# Shaping an antibody against a DUF306 protein

A tryptophan on a β-strand marks this binding site, along with nearby tyrosines and several acidic side chains. The target is a DUF306 domain-containing protein from Hyphomicrobiales, possibly one domain of it, and the binder is an antibody Fv. All structures and binding effects here are computed and would need testing by experiment.

Target sequence: MNRAFAVVFAGLLAQPAAASEIHLDCERSNQTARVDVDTDRKFLQIMWSEGVAEEYTQGDSYISGPDKSGRKEKVVYVMSMEKSLVTFGTDRLCMEDGAAKCSEQHLRNTLDVGRGELRYNNGDEIAVLACRPAPPGRRF

Starting design: VH: EVQLVESGGGLVQPGGSLRLSCAASGFNLEDYWMNWVRQAPGKGLEWVSWISNKGGTIYYADSVKGRFTISRDNAKNSLSLQMNSLRDEDTAVYYCARKFIGPRIKVLVVWGQGTTVTVSS VL: DIQMTQSPSSVSASVGDRVTITCRASQGINSNLAWYQQKPGKAPKFLIYAATSLASGVPSRFSGSGSGTDFTLTISSLQPEDFATYYCLQYSSSSLTFGGGTKVEIK

Numbering runs sequentially along each chain. Each mutant is built on and compared with the baseline, the best design so far.

## 1. Heavy-chain L29I

Heavy-chain Leu29, in CDR-H1, has no lasting contact with the target. What does L29I do?

The mutant ranks about level, and the baseline stays. Ile29 makes no steady contact either, so this conservative substitution probably leaves the interface alone.

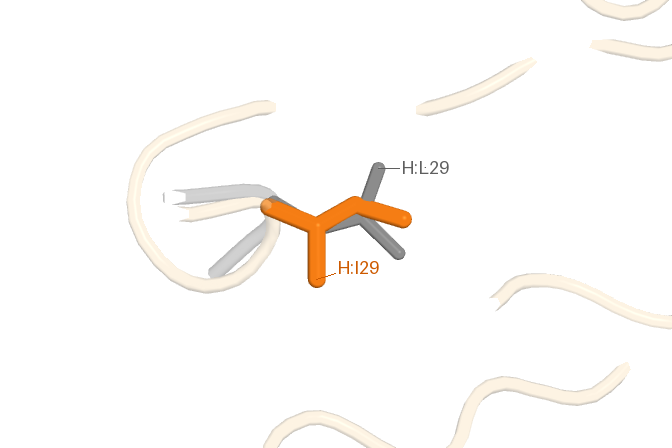
Heavy-chain L29I, with the old side chain gray and the new one orange; target residues, blue in other close-ups, are too distant to appear. Throughout, dashed lines are the polar contacts of just the one model drawn; the text follows the consensus of the predictions, so the two can differ.

## 2. Heavy-chain N53S and light-chain Y49K

Heavy-chain Asn53, in CDR-H2, hydrogen-bonds to target Asn122 and Asp124. Light-chain framework Tyr49 rests against target Val52 and bonds to the Ala53 backbone. How do N53S and Y49K fare together?

They rank far lower and are dropped. The mutant cannot be placed reliably on the target. Shorter reach at one position or a lost ring at the other could be responsible.

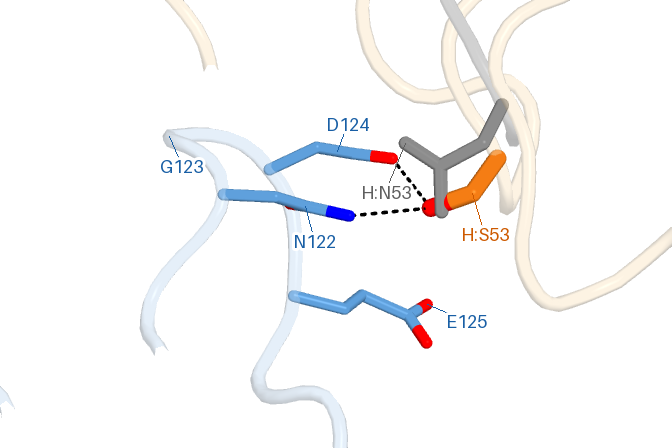
Heavy-chain N53S beside target Asn122, Asp124 and Glu125.

## 3. Heavy-chain P103A and R104G

In CDR-H3, Pro103 lies against target Asn122, while Arg104 forms a salt bridge with target Glu54, hydrogen-bonds to Tyr56 and touches Thr90. What follows from P103A with R104G?

The result is a large predicted loss, and neither is kept. No dependable complex emerges. Losing the arginine's network is a plausible cause, though the loop may also become too flexible.

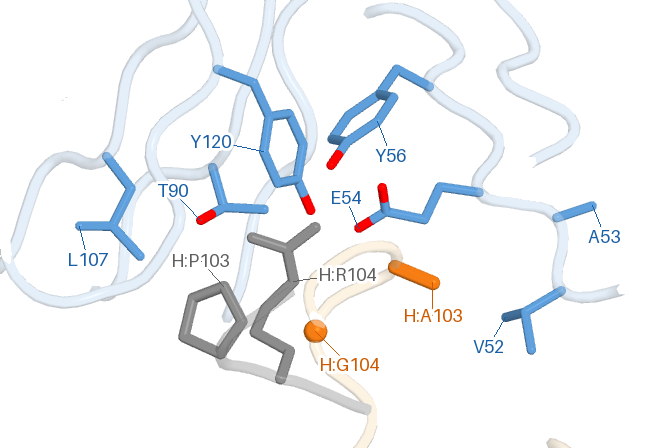
Heavy-chain P103A and R104G laid onto the baseline pose, near target Glu54, Tyr56 and Thr90.

## 4. Heavy-chain R104S and V109R

Heavy-chain Arg104 pairs with target Glu54, and Val109, also in CDR-H3, leans on target Glu50. What happens with R104S and V109R?

The pair ranks far worse and is discarded. Its placement is uncertain, but a new arginine apparently cannot make up for the old one, and may itself crowd the interface.

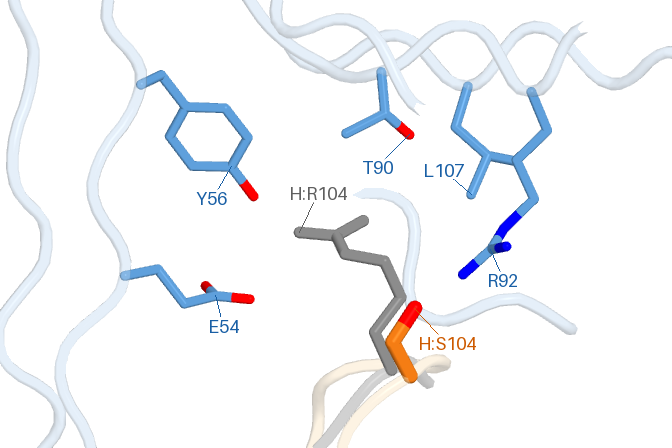
Heavy-chain R104S with target Glu54, Tyr56 and Thr90.

## 5. Heavy-chain G26Q and G102F

The backbone of Gly26, in CDR-H1, hydrogen-bonds to target Asn30, and Gly102, in CDR-H3, grazes target Tyr120. Where do G26Q and G102F leave the design?

It is far inferior by the score, so both glycines stay. No clear binding geometry is found. Either site may need glycine's small size or backbone freedom.

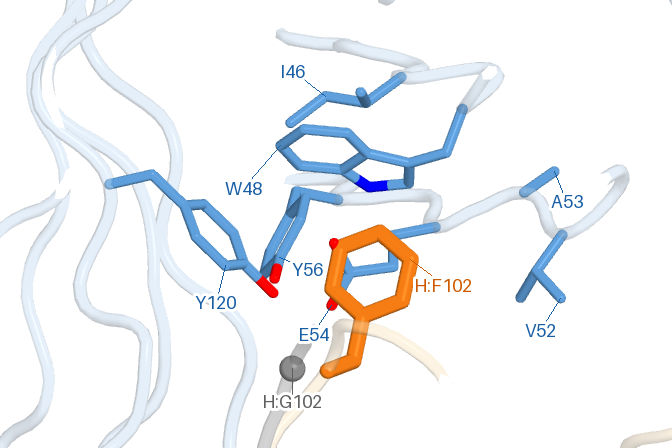
Heavy-chain G102F laid onto the baseline pose, near target Trp48, Glu54 and Tyr120.

## 6. Heavy-chain K54Q and light-chain Y49R

Heavy-chain Lys54, in CDR-H2, forms a salt bridge with target Glu125 and a backbone hydrogen bond to Asp124. Light-chain Tyr49 meets target Val52 and Ala53. What is the effect of K54Q with Y49R?

They are predicted to impair binding greatly and are set aside. The modelled complex is unreliable. Both mutants with a positive charge replacing Tyr49 fare badly, hinting that the ring matters, but neither isolates it.

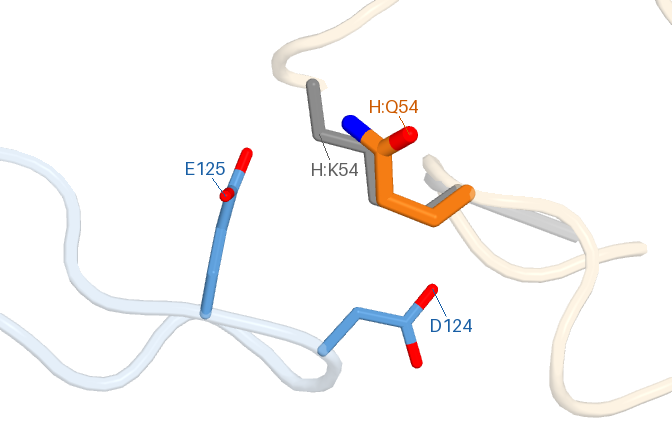
Heavy-chain K54Q laid onto the baseline pose, beside target Asp124 and Glu125.

## 7. Heavy-chain P103T

Heavy-chain Pro103 sits against target Asn122. How does P103T compare?

It ranks higher and becomes the baseline. Thr103 still touches Asn122, while heavy-chain Ser52 loses its hydrogen bond to target Asp124. These contacts do not explain the gain.

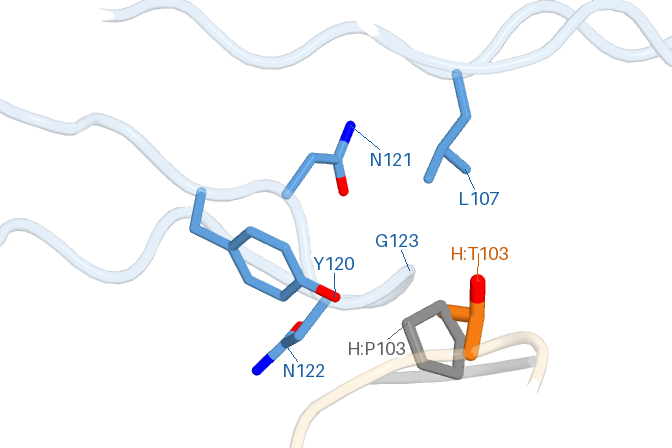
Heavy-chain P103T with target Leu107, Tyr120 and Asn122.

## 8. Heavy-chain D31Y

Asp31, in CDR-H1, forms a salt bridge with target Arg28 and a backbone hydrogen bond to Asn122, and lies near the like-charged Glu125. What does D31Y bring?

The rank is essentially unchanged, so Asp31 stays. Tyr31 keeps the backbone bond and the packing against Arg28. Heavy-chain Ser52, Asn53 and Asp62 gain polar contacts with target Asp124, Asn122 and Lys68, respectively. These gains and the relieved repulsion may offset the lost salt bridge.

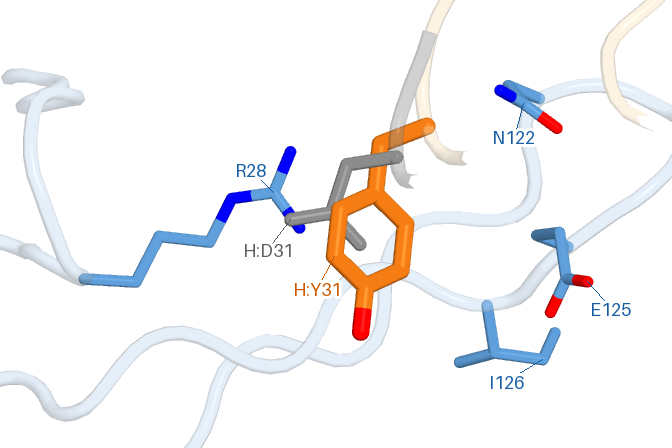
Heavy-chain D31Y with target Arg28, Asn122 and Glu125.

## 9. Heavy-chain V109Y

Heavy-chain Val109 rests against target Glu50. How does V109Y rank?

It ranks far lower and is not kept. The antibody finds no convincing position. A compact side chain may be all that fits, which would also agree with the earlier arginine mutant.

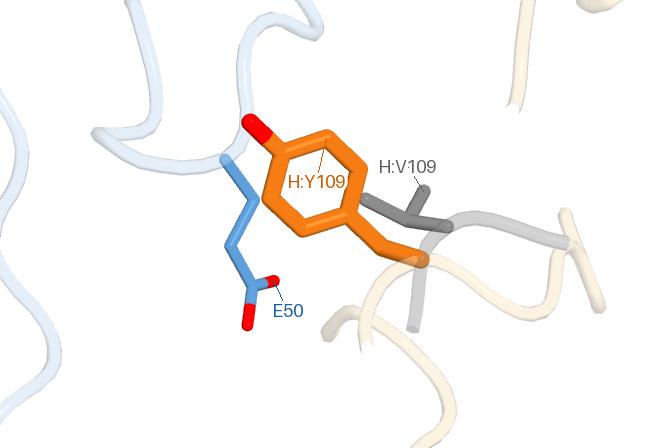
Heavy-chain V109Y beside target Glu50.

## 10. Light-chain N30Y

Light-chain Asn30, in CDR-L1, hydrogen-bonds to the backbone of target Ile63. What comes of N30Y?

A large predicted loss leaves the baseline as it is. Tyr30 lies against target Ser64 and Gly65 without that hydrogen bond. Packing on such small residues probably cannot replace a well-placed amide.

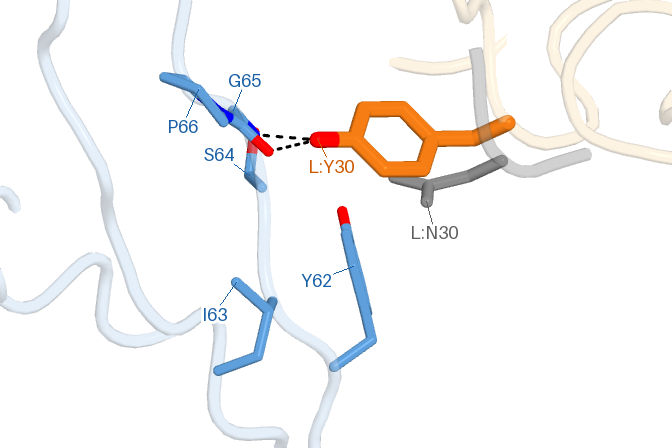
Light-chain N30Y with target Ile63, Ser64 and Gly65.

## 11. Heavy-chain D31Y and K99F

Heavy-chain Asp31 pairs with target Arg28, and Lys99, in CDR-H3, just brushes target Glu50. How does D31Y fare alongside K99F?

The mutant is far inferior by the score and is dropped. Its contacts cannot be read with confidence. Since D31Y alone is neutral on this baseline, K99F is the likely cause.

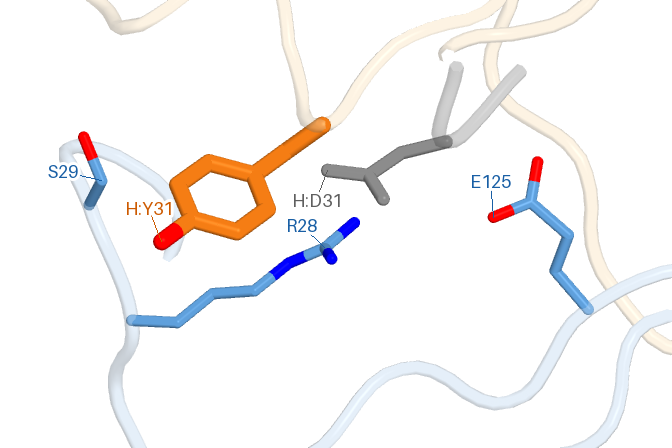
Heavy-chain D31Y with target Arg28, Ser29 and Glu125.

## 12. Heavy-chain K99L

Heavy-chain Lys99 makes only glancing contact with target Glu50. What does K99L do alone?

It is predicted to impair binding severely, and lysine stays. No trustworthy arrangement results. Lysine may complement the acidic site or support the loop's shape, though its sparse contacts establish neither.

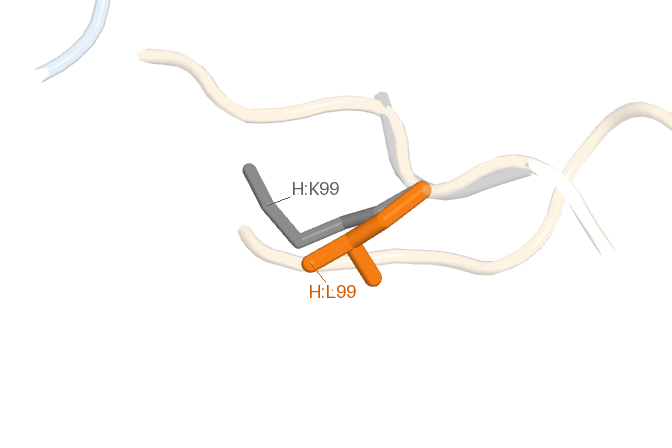
Heavy-chain K99L laid onto the baseline pose, with no target residue near enough to draw.

## 13. Heavy-chain D31H and W33S

Heavy-chain Asp31 pairs with target Arg28 while lying close to Glu125. Trp33, also in CDR-H1, now only skims target Asp124. What do D31H and W33S do together?

They give a predicted gain, and both enter the baseline. His31 keeps the backbone bond to target Asn122 and trades the salt bridge for packing and a hydrogen bond with Glu125. Ser33 has no steady contact. Turning repulsion into a hydrogen bond may help, as may removing a little-used ring, but the credit cannot be divided.

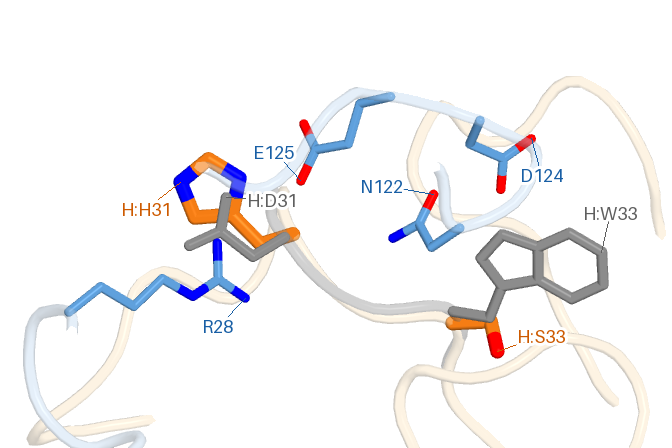
Heavy-chain D31H and W33S with target Arg28, Asn122, Asp124 and Glu125.

## 14. Heavy-chain K99T

Heavy-chain Lys99 still scarcely reaches target Glu50. How does the small, polar substitution K99T compare?

It ranks far worse and is rejected. The complex is again poorly defined. With aromatic, aliphatic and polar replacements all faring badly, lysine's charge or reach probably matters.

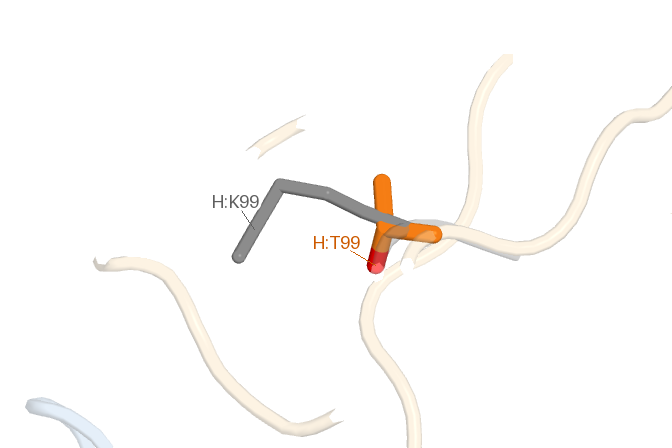
Heavy-chain K99T, with no target residue close enough to show.

## 15. Heavy-chain G102R

Heavy-chain Gly102 lightly touches target Glu54 and Tyr120. What happens with G102R?

The predicted loss is large, and glycine remains. No reliable placement is found. Despite the nearby acid, the loop probably cannot accommodate a big side chain here, consistent with the phenylalanine mutant.

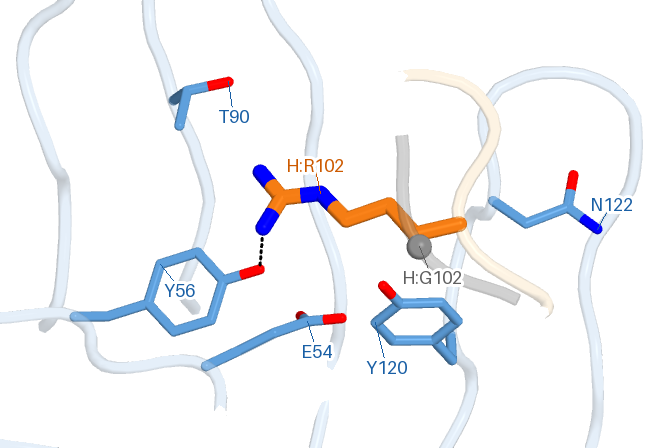
Heavy-chain G102R with target Glu54, Tyr56 and Tyr120.

## 16. Heavy-chain K54Y

In this baseline, heavy-chain Lys54 merely grazes target Asp124. Where does K54Y rank?

It ranks about the same and is not adopted. Tyr54 hydrogen-bonds to target Glu125, and heavy-chain His31 gains contact with target Arg28. The new contacts may simply balance the loss of a positive charge near an acidic loop.

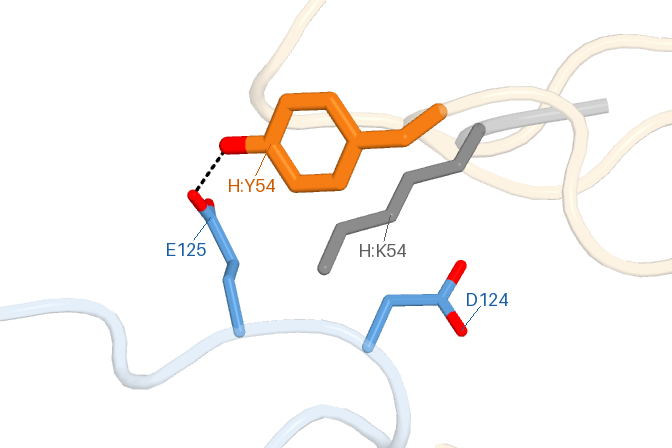
Heavy-chain K54Y beside target Asp124 and Glu125.

## 17. Heavy-chain T103P

Heavy-chain Thr103 rests against target Asn122. What does restoring proline with T103P do?

It is superior by the score and is kept. Pro103 touches target Leu107 as well as Asn122. Heavy-chain His31 gains packing with target Arg28, while heavy-chain Asn53 and the Ile101 backbone gain hydrogen bonds to target Glu125 and Asn122. Heavy-chain Arg104 loses a bond to target Tyr77, and light-chain Tyr49 loses packing with target Ala53. Since the opposite substitution ranks higher on the starting design, the preference here probably depends on the changes in CDR-H1.

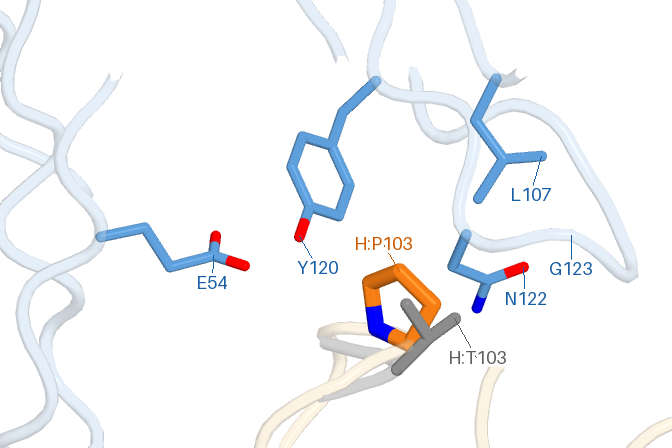
Heavy-chain T103P with target Leu107, Tyr120 and Asn122.

## The resulting design

The best design overall: VH: EVQLVESGGGLVQPGGSLRLSCAASGFNLEHYSMNWVRQAPGKGLEWVSWISNKGGTIYYADSVKGRFTISRDNAKNSLSLQMNSLRDEDTAVYYCARKFIGPRIKVLVVWGQGTTVTVSS VL: DIQMTQSPSSVSASVGDRVTITCRASQGINSNLAWYQQKPGKAPKFLIYAATSLASGVPSRFSGSGSGTDFTLTISSLQPEDFATYYCLQYSSSSLTFGGGTKVEIK

It differs from the start only by heavy-chain D31H and W33S, yet ranks far better, and its interface is predicted with confidence.

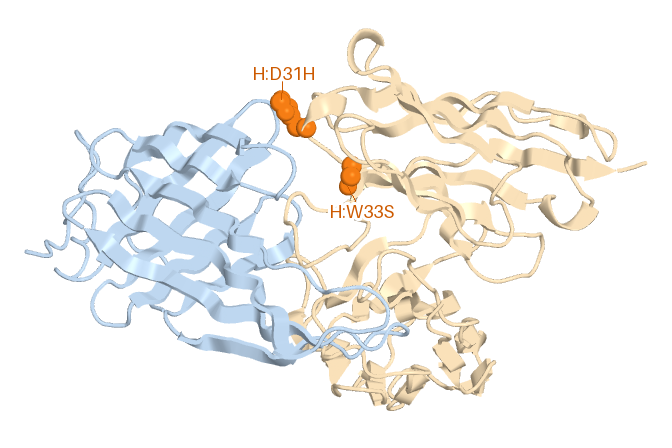
The final complex, with the target pale blue, the binder pale orange and side chains that differ from the start as orange spheres.

## What this target wants

The predictions favor a hydrophobic CDR-H3 center flanked by positive charges. Heavy-chain Phe100, Ile101 and Ile105 cover target Trp48, Val52 and Tyr120, while heavy-chain Arg98 and Arg104 pair with target Glu50 and Glu54. Light-chain Phe46 and Tyr49 add aromatic packing against target Val52.

At the edges, the predictions favor hydrogen-bonding side chains: light-chain Asn30 for the target Ile63 backbone, and heavy-chain His31 and Asn53 for target Glu125. With heavy-chain His31 and Ser33 in place, proline is preferred to threonine at 103.

They disfavor bulky residues at heavy-chain 102 and 109, tyrosine at light-chain 30, and uncharged replacements for heavy-chain Lys99, despite its slight contact. Replacing heavy-chain Arg104 or light-chain Tyr49 also looks risky, although that evidence comes only from paired substitutions.